# Design review: a nanobody against an unannotated Actinomycetota protein

The starting design was a 120-residue nanobody (VHH), modelled against an unannotated protein from Actinomycetota with its CDR2, CDR3 and one framework face on the target. All structures and changes in binding described here came from computational prediction, and none was measured at the bench.

Target sequence: MDDNGYLAITDRIKDMFIVGGFNAYPAEIENALLTHPSVAQVAVVGQPDDRLGEVGHAFVVLRTEQTVSEQELIEWSRQCMANYKVPRHVTFVDLLPLNASGKVLKYELRARTLG

Starting design: QVQLVESGGGMVQPGGSLRLSCAASGFTISSTSMSWVRRAPGKGPEWVSTILTIGGRTDYADSVKGRFTISRDNAKNTLYLQMNSLKPEDTALYYCAKEDGDGPPLFDYWGQGTQVTVSS

Here is the predicted structure of the unmutated complex.
Amino acid sequence: MDDNGYLAITDRIKDMFIVGGFNAYPAEIENALLTHPSVAQVAVVGQPDDRLGEVGHAFVVLRTEQTVSEQELIEWSRQCMANYKVPRHVTFVDLLPLNASGKVLKYELRARTLG
Amino acid sequence: QVQLVESGGGMVQPGGSLRLSCAASGFTISSTSMSWVRRAPGKGPEWVSTILTIGGRTDYADSVKGRFTISRDNAKNTLYLQMNSLKPEDTALYYCAKEDGDGPPLFDYWGQGTQVTVSS
């Protein structure tokens, strides 16, 4: 860390969103979802919600030849995490958008929740 | 009429233990997920732990994993939080909360709270 004037485009002070006043951390939710036998990759972002401020939206890559519905994955999540953490939306994708170092481009995913 | 009454708080030195209780009435405690939530002075609510309806599965905040254990006694309609290896940062007012499924709010009933103070 040197450059005082060159910072932070690579740092997020927190990767979190707020559900009904509670801090939700995507990494906790992602780690739980990765224990599902059909899930190969996942990224979770916060999405605006009229009642709760934000809710979780999970973008999921399924393992080859696996199927699970949005509702099934949400119900599975209710069985392994506190309610505020449970994603209210799930989108299945073929691949997650990555930068050159292999990190998920969550700003692109958040943009998809706004349409 | 749903009521939740917390007890078992107190003052304890760092490294000590306390067990909190939450007596529930007006519903069957095993029929819904139950949570402990805490609020330190000057801070907003922080989720601590949840015991889920299916299989008695539990979920914990990273800050308390390995130190706290949530449980319930269905015969007594009571929720518990066993707190071991207490730290000053655990000082807070601890609330028992009943989840409201997917409806708003996230918790529909709260107790009055029980104070836990871990010395300086």

Residues are numbered sequentially along each chain, not by an antibody scheme. The binder's V37, P45, W47, L106, F107 and W110 gathered around F22, on a strand of the target. CDR2 lay along target Q79 to A82, while CDR3 reached target R51, R78 and N83. Each step was compared with the baseline, the best design up to that point.

## Step 1: D59E

Within the binder, the D59E change sharply decreased predicted affinity for the target. In CDR2, D59 had rested against target M81, hydrogen-bonded to the backbone of A82 and formed a salt bridge with K85. The variant could not be placed reliably. Glutamate kept the charge, so its extra length may have been the problem.

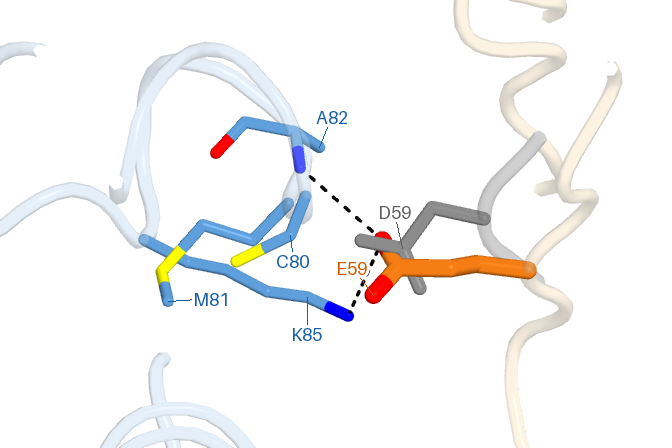
D59E near target M81, A82 and K85, with the old side chain in gray, the new one in orange and target residues in blue. The close-ups each come from a single predicted structure, whose polar contacts are dashed; the discussion ignores those that don't recur across predictions.

## Step 2: D59G

Per the model, D59G probably impaired recognition of the target severely, and no dependable binding geometry emerged. Glycine had no side chain to offer target A82 or K85. Together with step 1, this suggested a need for both the charge and the short reach of aspartate.

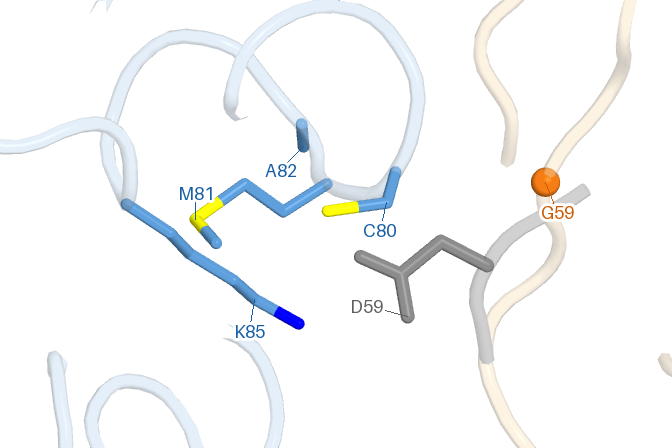
D59G with target C80, M81, A82 and K85.

## Step 3: L52Q

In comparison to the baseline, the binder carrying L52Q showed a large loss of predicted affinity. Its CDR2 leucine had lain against target C80, at the end of a helix. The variant's position was uncertain, but a polar amide was plausibly a poor replacement in this nonpolar contact.

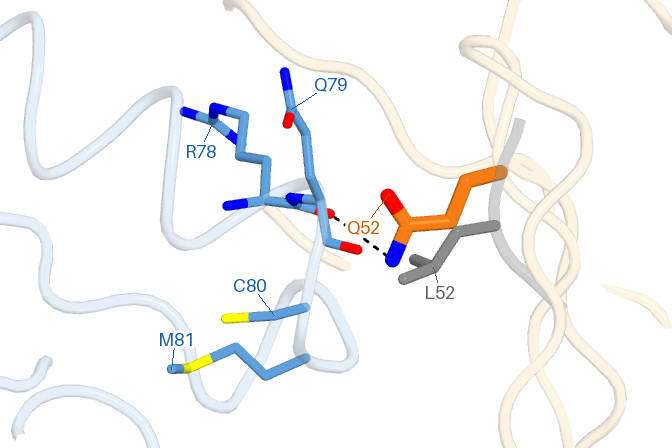
Binder L52Q beside target R78 to M81.

## Step 4: F107L

The F107L change in CDR3 decreased the binder's predicted affinity. F107 had belonged to the cluster around target F22, and the leucine's contacts could not be established. Leucine preserved the hydrophobic character, so the ring's size or flat face probably mattered.

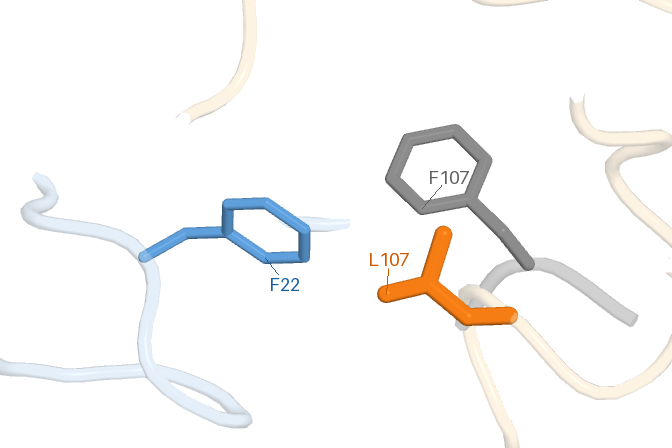
F107L with target F22.

## Step 5: L106I

According to the model, L106I probably left recognition of the target intact, and the baseline was retained. In CDR3, L106 had touched the target's V19, F22, L52 and Y84, and isoleucine kept all but F22. This hydrophobic patch appeared to tolerate different branching in a side chain of the same size.

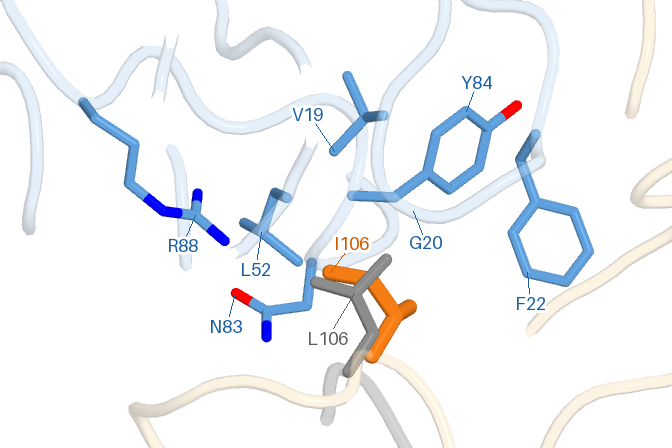
L106I among target V19, F22, L52 and Y84.

## Step 6: R57F

Relative to the baseline, the binder carrying R57F lost predicted affinity. R57 in CDR2 had donated a hydrogen bond to the backbone of target Q79, which a phenyl ring cannot do. With the variant's placement unresolved, it was unclear whether the missing bond or the added ring was responsible.

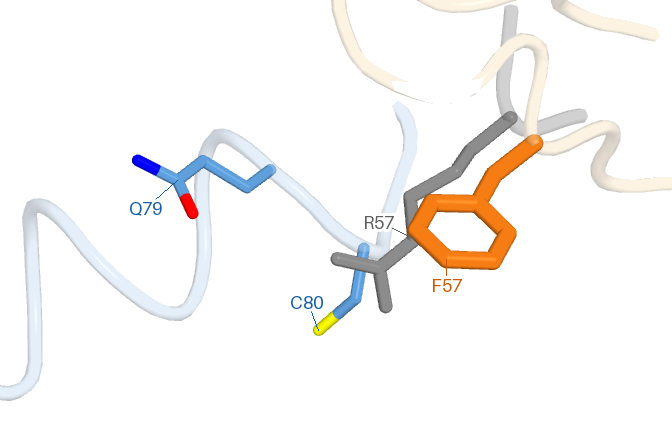
R57F near target Q79 and C80.

## Step 7: L52N

Within the binder, L52N greatly decreased computed affinity and left no trustworthy model of the complex. Asparagine is close to leucine in size but polar, which again suggested that the contact with target C80 favored a hydrophobic side chain.

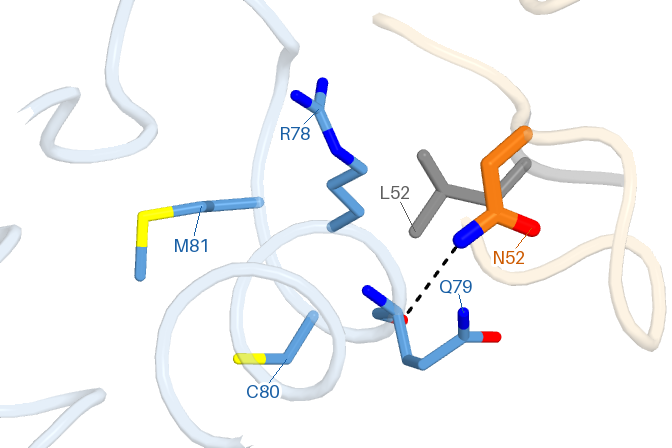
Binder L52N beside target R78 to M81.

## Step 8: I54T/R57K/G101W

Per the model, I54T/R57K/G101W probably enhanced recognition of the target, and the variant became the baseline. In CDR2, T54 kept isoleucine's contact with target Q79 and added a hydrogen bond to it, whereas K57 lost arginine's backbone bond and only grazed Q79.

In CDR3, G101 had made a backbone hydrogen bond to target N83. W101 instead spread across target I74, R78, N83, V86 and R88, with backbone hydrogen bonds to R51 and R88. Binder G103 also gained a backbone bond to target R51. The broad indole contact was a plausible source of the gain, but this step did not separate the three substitutions.

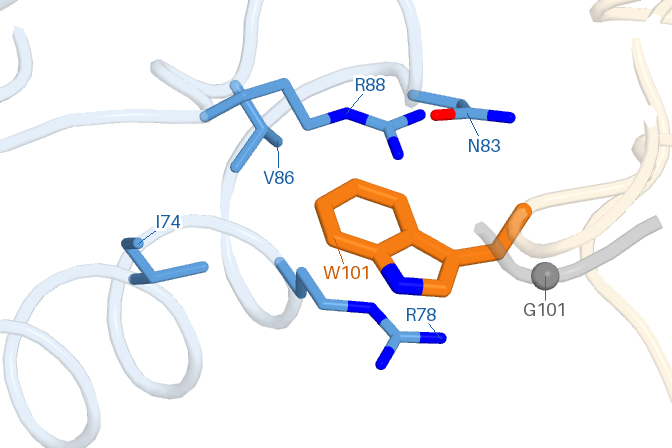
G101W among target I74, R78, N83, V86 and R88.

## Step 9: L52E

Compared with the new baseline, the binder carrying L52E showed a steep loss of predicted affinity and had no convincing placement. Putting a carboxylate where leucine had met target C80 probably carried a heavy cost in shedding water.

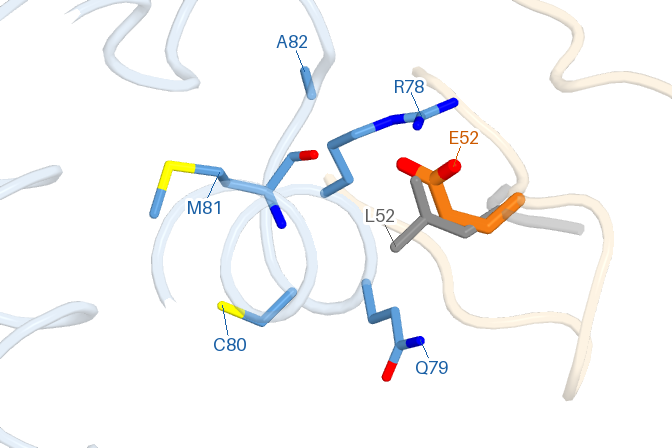
Binder L52E beside target R78 to A82.

## Step 10: T54I

The T54I change increased the binder's predicted affinity and was carried forward. Restoring isoleucine removed the hydrogen bond to target Q79 but preserved the packing, suggesting that nonpolar contact was worth more here. Elsewhere, binder L106 gained a backbone hydrogen bond to target N83, while W101 lost its contact with that residue.

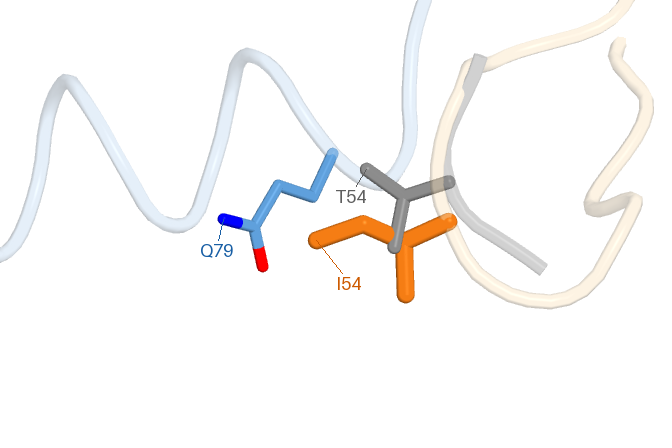
T54I with target Q79.

## Step 11: L52D/K57H/E99I

In the model, L52D/K57H/E99I probably impaired recognition severely. Binder L52 had contacted target Q79, C80 and M81, K57 had skimmed Q79 and C80, and E99 in CDR3 had lain against N83 and bonded to its backbone. The new contacts could not be assigned. L52D resembled the earlier unfavorable polar substitutions, but E99I also removed a hydrogen-bonding group, so no single substitution could be blamed.

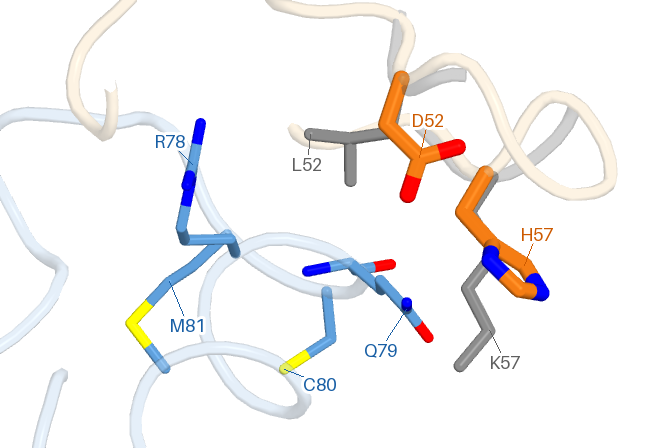
Binder L52D and K57H, overlaid on the earlier design's pose, near target R78 to M81.

## Step 12: W101Y

In comparison to the baseline, the binder carrying W101Y showed a loss of predicted affinity. Tyrosine stayed against target R78 and made hydrogen bonds to E75 and, through backbone, to R78. It gave up the packing with I74, V86 and R88, and the loop's backbone bonds to target R51 and R88 disappeared. The new polar contacts apparently did not compensate.

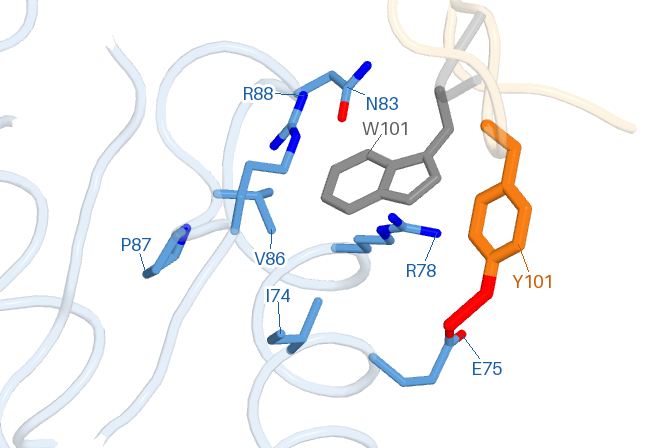
W101Y with target I74, E75, R78, V86 and R88.

## Step 13: L106G

Within the binder, L106G drastically decreased predicted affinity and left the binding geometry uncertain. Leucine had covered the target's V19, F22, L52, N83 and Y84. Unlike isoleucine, glycine would have left this patch bare, and it may also have loosened CDR3.

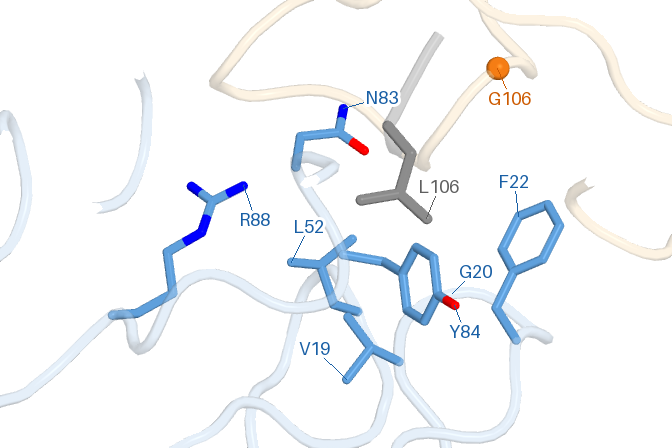
L106G, overlaid on the earlier design's pose, among target V19, F22, L52, N83 and Y84.

## Step 14: W101I

Per the model, W101I probably impaired recognition of the target. Of tryptophan's partners, isoleucine retained only target R78. Backbone bonds from binder G103 to target R51 and from L106 to target N83 were lost, although binder D100 gained one to N83. As with tyrosine, the smaller side chain seemed unable to span the site.

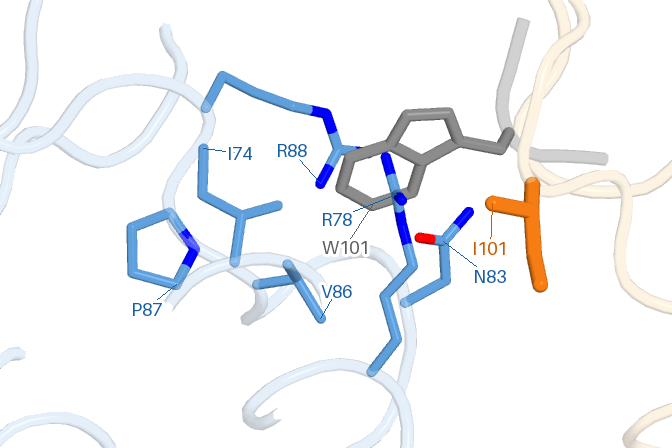
W101I with target I74, R78, N83, V86 and R88.

## Step 15: P105D

Against the baseline, the binder carrying P105D showed a gain in predicted affinity, and the substitution was kept. This CDR3 proline had only brushed target L52, and aspartate made similarly marginal contact with target R51. The contacts did not explain the gain, though attraction to the arginine or a change in loop flexibility was possible.

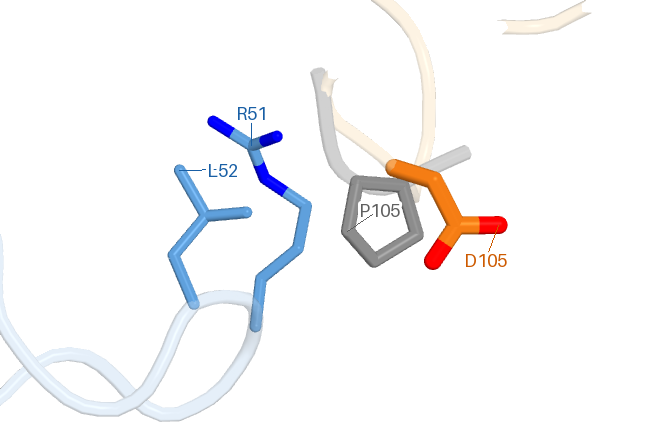
P105D near target R51 and L52.

## Step 16: K57R

The K57R change did not appreciably alter the binder's predicted affinity, so K57 stayed. Lysine had scarcely reached target Q79, whereas arginine bonded to its backbone and leaned on C80. That bond thus appeared dispensable in this background, suggesting that the earlier R57F loss owed more to the ring.

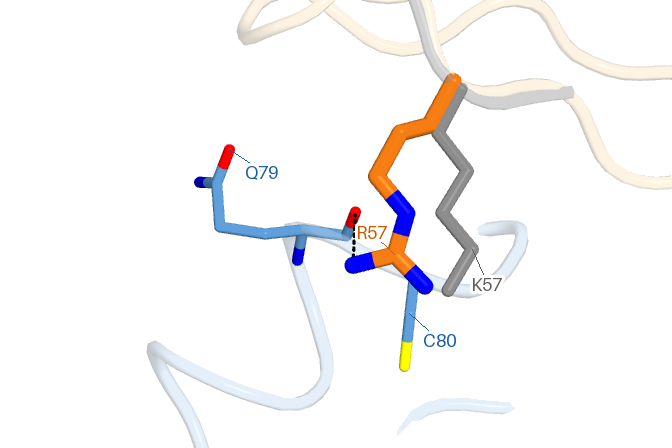
K57R near target Q79 and C80.

## The final design and what the target wants

The best design differed from the start by R57K/G101W/P105D. It ranked far above the start in predicted binding, and its interface was modelled with confidence.

Final design: QVQLVESGGGMVQPGGSLRLSCAASGFTISSTSMSWVRRAPGKGPEWVSTILTIGGKTDYADSVKGRFTISRDNAKNTLYLQMNSLKPEDTALYYCAKEDWDGPDLFDYWGQGTQVTVSS

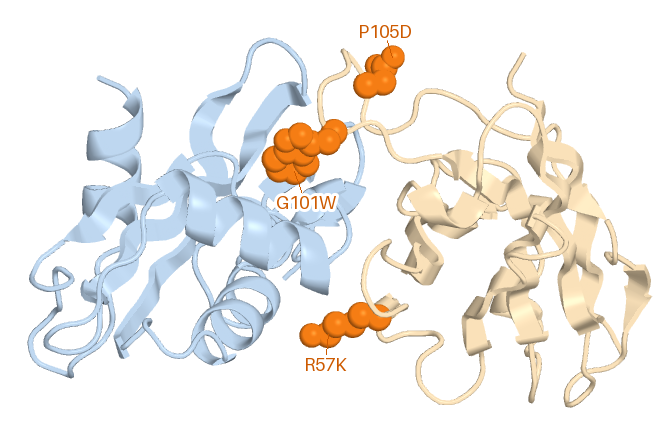
The whole final complex, with the target in pale blue, the binder in pale orange and the side chains of R57K/G101W/P105D as orange spheres.

The predictions favored a hydrophobic enclosure for target F22, built from binder V37, P45 and W47, which were never varied, an aromatic F107, and leucine or isoleucine at 106. Along target Q79 to K85, they favored nonpolar L52 and I54 and the short carboxylate of D59 in CDR2, with either lysine or arginine at 57. In CDR3, they preferred tryptophan at 101, spanning target I74, R78, V86 and R88, and aspartate over proline at 105. E99 bonded to the backbone of target N83, but was never tested alone.

The substitutions to avoid, by the same predictions, were above all polar or acidic residues at binder position 52, lengthening or removing the side chain at 59, and glycine at 106. Smaller side chains at 101 or 107 and phenylalanine at 57 carried lesser but clear predicted costs.